The starting design was an 81-residue helical minibinder set against a bacterial GrpB family protein.

Target sequence: MHIHHIGSTSIPGMSAKPVIDILIEVNDLGSAARFEKGMKMLGYESKGENGIPGRRFFQKGGRKRTHHVHLYESGHPDIRRHLAFRDYLISHPERAEEYAALKMKLAEMFPLDMAGYVDGKNGWIKETERLAEQWEKAGEDR

Starting binder sequence: MVRRFIRLYERFEYYFREEGRDSPEARRLYREILRLAREMGISEDFIRDLENSPFASDDPEFIEEFFDDFEDFIDSVFDPY

Predicted structure:
Amino acid sequence: MHIHHIGSTSIPGMSAKPVIDILIEVNDLGSAARFEKGMKMLGYESKGENGIPGRRFFQKGGRKRTHHVHLYESGHPDIRRHLAFRDYLISHPERAEEYAALKMKLAEMFPLDMAGYVDGKNGWIKETERLAEQWEKAGEDR
Amino acid sequence: MVRRFIRLYERFEYYFREEGRDSPEARRLYREILRLAREMGISEDFIRDLENSPFASDDPEFIEEFFDDFEDFIDSVFDPY
């Protein structure tokens, strides 16, 4: 079992919502029922896949969310996608500053327009995912 | 499709809050949201759980929890970073 801090709160200096995203990688989701029981004892609510096939999603803090847990079996593509994005931005502070500035600009431009805010980030995010993947592959070849 | 999905959600919330759970427009928009979610590959278990959720109760706490949960879903799927 591997536990990772992911999302904007895992990147130094990044603006972020006050919700901590945790990614948990397990070898086999066959033990998910035992995992869910343990998470309930820690105060998490299980939300099933919450929209992403092959994910188990948990939330803590009731109406004022404090934590999201994303549980995946090894090999799920979201694992590498999240970790590469995080690691790339940690390693590239100027790129991370671009993201923070983009989010601030979009929040000012679209304060009441969630669609405009999310859409405005999409191109930058997709490019960064590609750069992060390429960067990780280059590191593997060394 | 993500932009369209979120716009449908925002319009749905507007009519639901303005006209209540019996709003014909809110119900129509919600059906479109679920149809688009299926086209986008959103998990069927999640979609099945949503089919009656916002219309099941007039309890303000239930309603706010639905919207909080739906926004968590949107964030975790379409705005994960």

The binder's first helix lay against target Met114, Ala115 and Val118, while its third helix and the preceding loop met the target loop around Gly51. Acidic residues along the fourth helix faced target lysines and arginines, and the binder's terminal Tyr81 nestled among target His82, Phe85, Tyr99 and Ile125. All structures and binding effects described here were predicted by computation, and none was measured.

Each variant was compared with the parent sequence, meaning the best design up to that point. Mutations always refer to the binder.

## Variant 1: D72S

D72S was predicted to be harmless but brought no gain, and it was not kept. In the fourth helix, Asp72 had formed a salt bridge with target Arg65, whereas serine hydrogen-bonded to target Gln59. One polar interaction apparently compensated for the other.

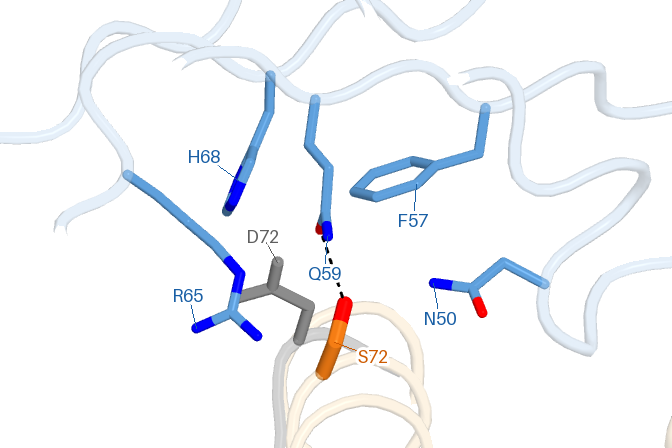
D72S near target Gln59 and Arg65, with the old side chain gray, the new one orange and target residues blue. These views use one predicted model apiece and draw its polar contacts as dashes; the discussion ignores those that don't recur across predictions.

## Variant 2: S43G, D75Y, S76D, D79Y

This combination scored far below the parent sequence. Glycine at loop position 43 kept a backbone hydrogen bond to target Gly51 but lost the bond to Glu49. The tyrosines exchanged salt bridges with target Lys17 and Lys121 for nonpolar contacts. These losses probably outweighed the new bridge from binder Asp76 to target Arg55.

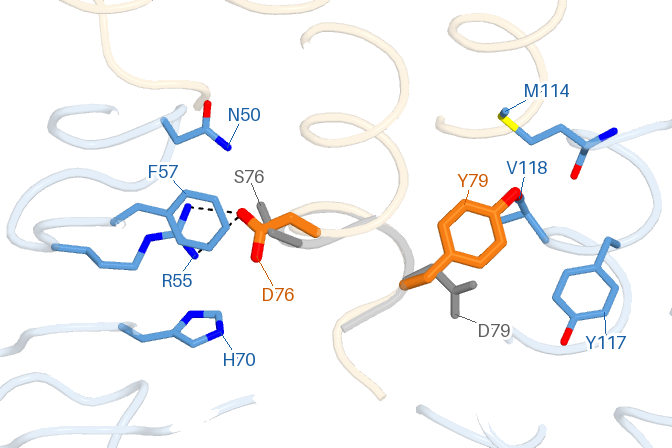
D79Y and S76D with target Arg55, Phe57, Tyr117 and Val118.

## Variant 3: R3Q

The predicted effect of R3Q was neutral, and the parent sequence stayed. Glutamine in the first helix still rested against target Asp119 but could not form arginine's salt bridge, suggesting that this charge pair contributed little.

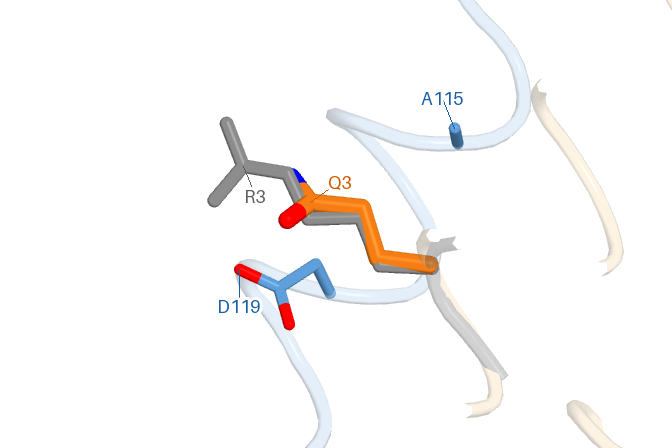
R3Q beside target Ala115 and Asp119.

## Variant 4: I6V, F46Q, S76M, P80K

Together these mutations were predicted to impair binding severely. The binder could not be placed reliably, so its new contacts were unknown. Previously, binder Ile6 had covered the target's Met114 patch, binder Phe46 had met the target's Gly51 loop, and binder Ser76 had hydrogen-bonded to target Arg55. Several supports may have weakened at once.

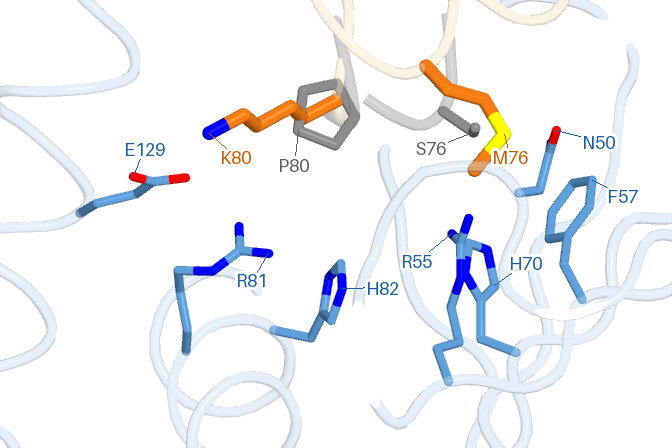
S76M and P80K with target Arg55, Phe57 and His82.

## Variant 5: E64D, E65Y, D68E, Y81I

By the score, this variant was greatly inferior. Binder Ile81 shifted toward target Gly7, Asp21 and His70, giving up most of tyrosine's pocket contacts and its hydrogen bond to target Glu129. E65Y also removed a salt bridge to target Arg65. Either loss could have contributed.

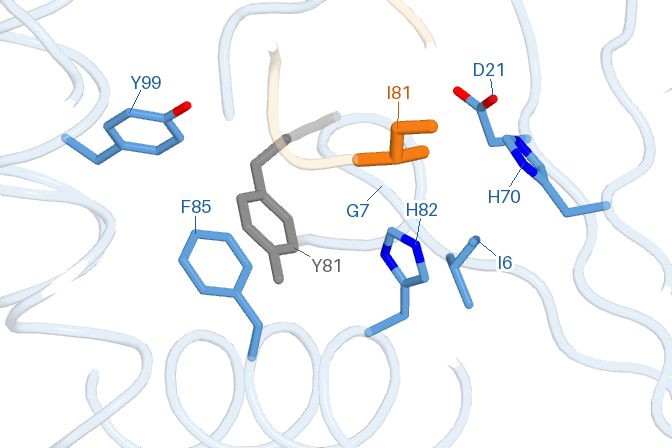
Y81I among target Gly7, Asp21, His70 and His82.

## Variant 6: Y81T

Y81T alone was predicted to be harmful. Threonine kept the backbone hydrogen bond to target Ser8 and added one to Tyr99, but no longer reached target His82, Ile125 or Glu129. The pocket seemed to favor tyrosine, whose large ring fills space while holding a hydroxyl out to a distant partner.

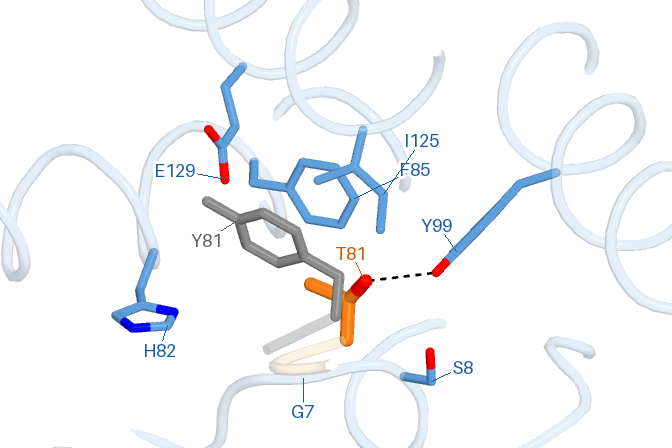
Y81T with target Ser8, Phe85, Tyr99 and Glu129.

## Variant 7: E10N, D72L, F78R

The predicted effect was strongly negative, and no dependable binding arrangement emerged. Leucine could not replace the salt bridge from binder Asp72 to target Arg65. Binder Phe78 had only grazed the target, so arginine there might have disturbed the binder's own fold, but the cause remained unresolved.

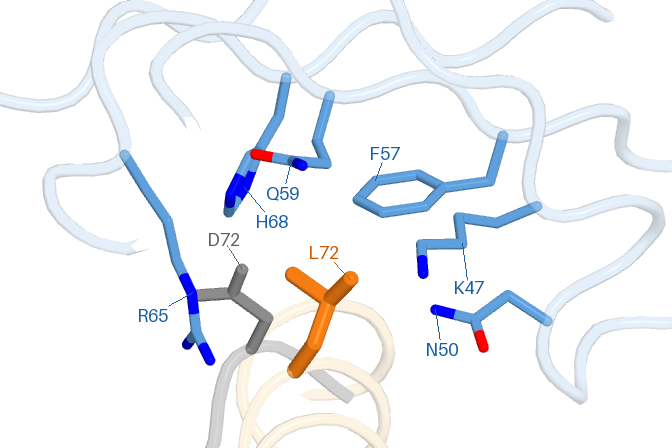
D72L with target Phe57, Gln59 and Arg65.

## Variant 8: I6R, G41A, E64R, D72T

These mutations scored below the parent sequence. Binder Arg6 occupied isoleucine's place against target Met114, Ala115 and Val118, bringing charge to a nonpolar patch. Binder Arg64 approached the similarly charged target Arg63, and Thr72 traded the bridge to target Arg65 for contact with Phe57. The added positive charges were plausible causes, though neither was tested alone.

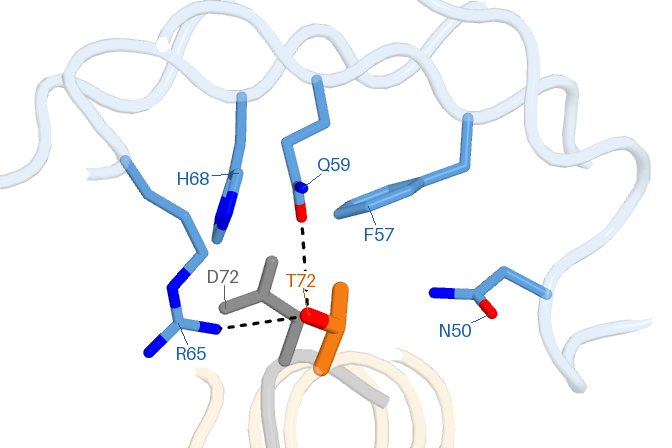
D72T near target Phe57, Gln59 and Arg65.

## Variant 9: D79Y

On its own, D79Y was predicted to impair binding. Tyrosine in the binder's tail spread across target Met114, Tyr117, Val118 and Lys121, but aspartate's salt bridge to that lysine disappeared. Binder Glu10 and Glu71 also lost packing against target Met114. The ring's extra contact apparently did not repay these losses.

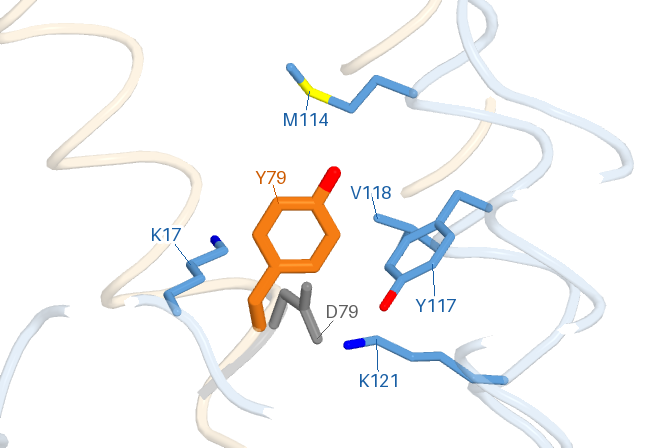
D79Y against target Met114, Tyr117, Val118 and Lys121.

## Variant 10: V2I, R3K, F73L, I74Y

This set was far inferior by the score. Binder Lys3 preserved the bridge to target Asp119, and Ile2 remained peripheral. In the fourth helix, Leu73 largely withdrew from target Asn50 and Gly51, while Tyr74 pressed against target Met114 and Val118. Less bulk at one position and more at the next may have unsettled the helix.

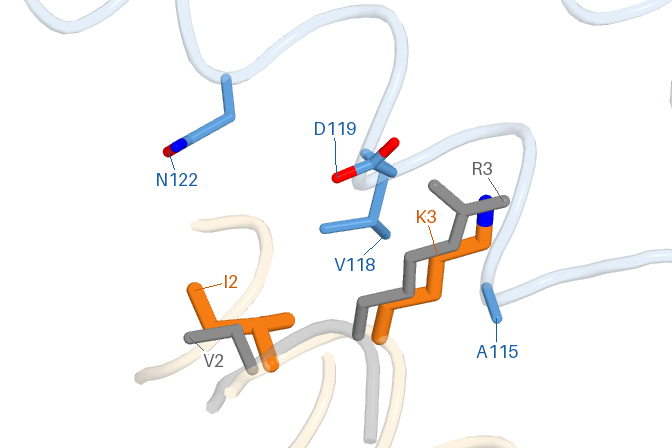
R3K and V2I near target Val118 and Asp119.

## Variant 11: D45E, D72Q, F73M

These mutations were predicted to improve binding and entered the parent sequence. In the third helix, the longer Glu45 reached target Arg56 for a salt bridge and hydrogen-bonded to the backbone of target Glu49. Binder Gln72 replaced a salt bridge with hydrogen bonds to target Gln59, Arg65 and His68. Flexible Met73 maintained phenylalanine's contacts with target Asn50 and Gly51. The added polar interactions may explain the gain, but no mutation was isolated.

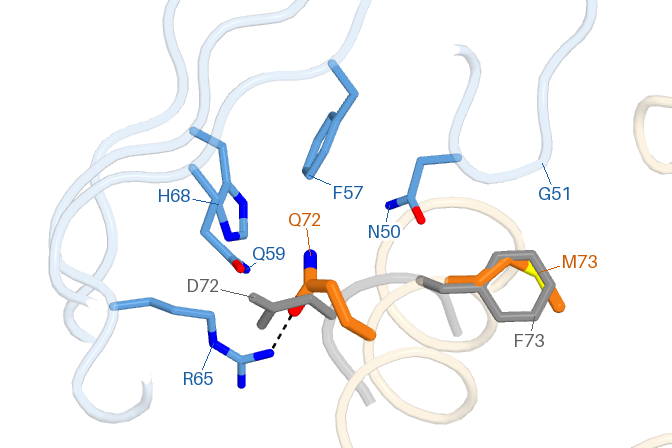
D72Q and F73M with target Asn50, Gly51, Gln59, Arg65 and His68.

## Variant 12: Q72S

Q72S scored above the new parent sequence and was carried forward. Serine gave up target Arg65 and His68, kept a hydrogen bond to Gln59 and gained bonds to Asn50. A small side chain may have let the helix settle against the target loop. Serine had merely matched aspartate in variant 1, so its value seemed to depend on what it replaced or on the accompanying mutations.

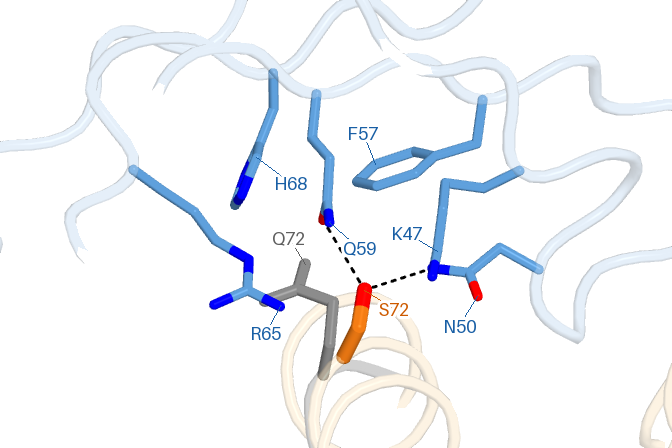
Q72S with target Asn50, Gln59, Arg65 and His68.

## Variant 13: F46N, E65D, D68E, P80V

This combination was predicted to be very harmful. In the third helix, Asn46 replaced an aromatic ring's contact with hydrogen bonds to the backbone of target Asn50 and Gly51. Binder Ile42 lost contact with that glycine, and binder Asp75 lost its bridge to target Lys17, although Glu68 gained one to target Arg63. Reduced nonpolar cover over the loop was one possible cause.

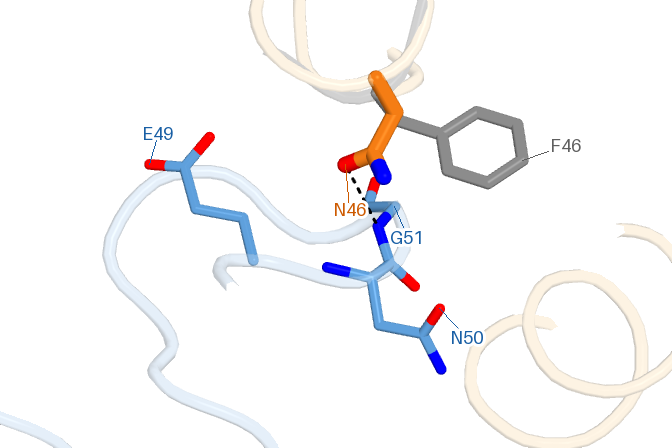
F46N beside target Glu49, Asn50 and Gly51.

## Variant 14: E10Q, G41E, F46Y

The predicted effect here was negative. Binder Gln10 removed a like-charge pairing with target Asp113, Glu41 stayed at the interface's edge, and Tyr46 retained contact with target Asn50 and Gly51. Binder Ser72 lost a hydrogen bond to target Asn50, but otherwise the contacts offered little explanation.

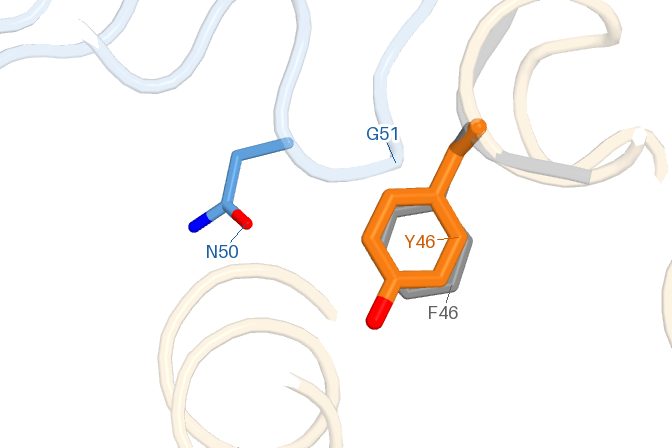
F46Y beside target Asn50 and Gly51.

## Variant 15: E18R

E18R scored about level with the parent sequence and was not retained. Neither side chain at this first-helix position engaged the target consistently, which probably explains why a charge reversal was tolerated.

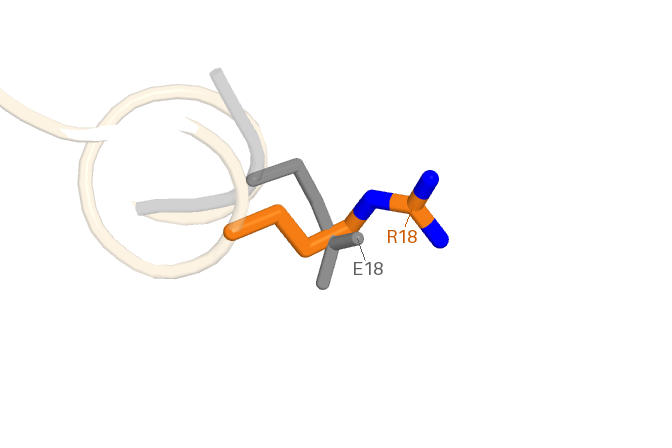
E18R, with no target residue near enough to be drawn.

## Variant 16: Y30L, I42L, E65D

Predicted binding was essentially unchanged, so the parent sequence stood. Binder Asp65 gained a salt bridge to target Arg63, while Leu42 made weaker contact with target Gly51 than isoleucine had. Position 30, in the second helix, stayed outside the interface. Small gains and losses may have cancelled.

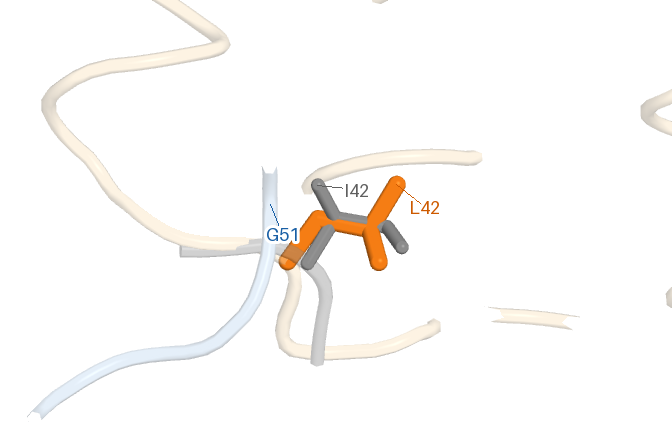
I42L next to target Gly51.

## Variant 17: V2T, Y30L, I63V, E65D

This variant was superior by the score and became the parent sequence. Binder Asp65 and Glu61 both gained bridges to target Arg63, although binder Phe46 lost its packing against the target loop. Binder Thr2 only brushed the target, and Leu30 and Val63 made no lasting contact. Because variant 16 shared Y30L and E65D, the difference presumably involved V2T, I63V or keeping Ile42.

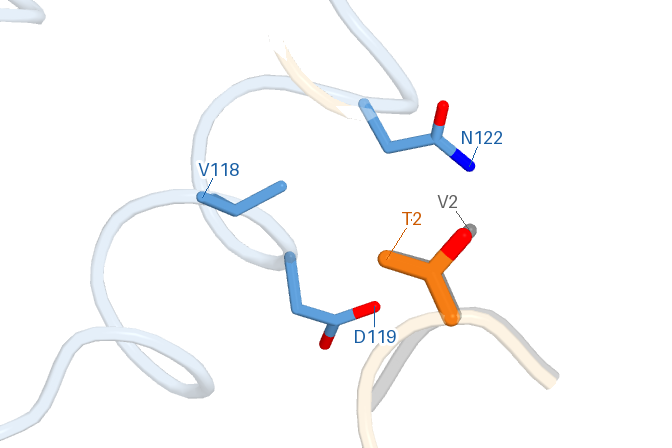
V2T near target Val118, Asp119 and Asn122.

## Variant 18: D65N, D68N, S72Y

These fourth-helix mutations were predicted to impair binding and were not kept. The neutral asparagines lost the bridges to target Arg63 and Arg65. Bulky Tyr72 leaned against target Gln59 and Arg65 without serine's hydrogen bonds to Asn50 and Gln59. Both lost charge pairing and a poorer fit could have mattered.

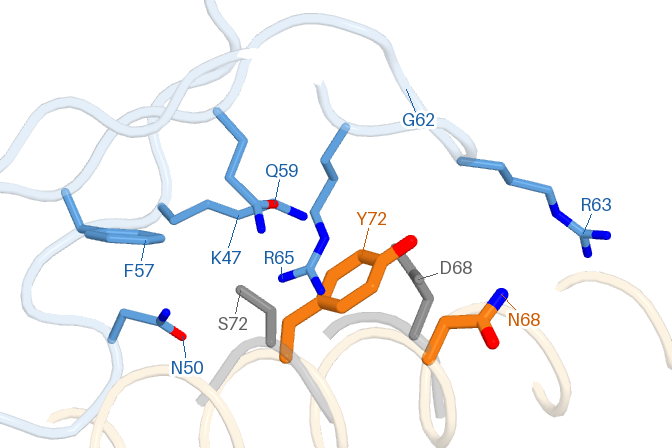
S72Y and D68N with target Asn50, Gln59, Arg63 and Arg65.

## The final design

Variant 17 was the best overall and scored far above the starting design. It carried V2T, Y30L, D45E, I63V, E65D, D72S and F73M.

Final binder sequence: MTRRFIRLYERFEYYFREEGRDSPEARRLLREILRLAREMGISEEFIRDLENSPFASDDPEFVEDFFDDFESMIDSVFDPY

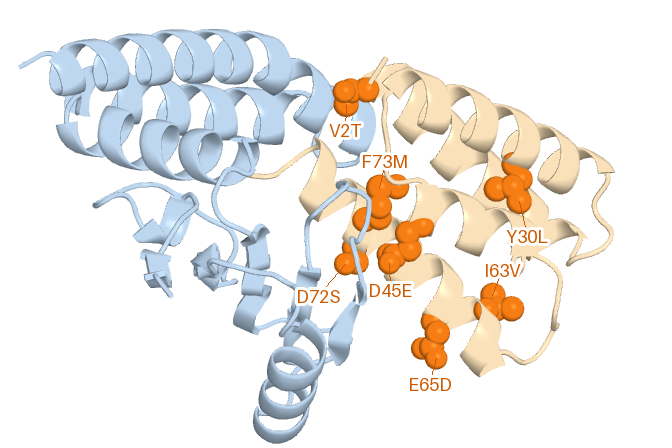
The final complex, with the target pale blue, the binder pale orange and side chains that differ from the start as orange spheres.

## What the predictions favored

The clearest preferences came from single mutations. At binder position 81, the predictions favored a tyrosine filling the pocket and reaching target Glu129. At 79 they favored aspartate, which ultimately paired with target Lys17 and Lys121. At 72, a small serine bonded to target Asn50 and Gln59 was preferred to glutamine. Binder positions 3 and 18 tolerated the single substitutions tried.

Combined mutations gave more tentative guidance. They favored acidic binder residues facing target arginines: Glu45 toward Arg56, Asp65 toward Arg63, and Asp68 toward Arg65. The best design also kept nonpolar Ile6 on the target's Met114 patch, Ile42 and Met73 against its Gly51 loop, and the binder's hydrogen-bonding Ser43 and Ser76. Both variants that replaced binder Phe46 fared worse, though its final role was unclear.

The predictions argued against shrinking binder Tyr81, trading the tail's salt bridges for aromatic bulk and, less certainly, neutralizing the fourth helix's acids together or placing positive charge beside target Arg63 or Met114.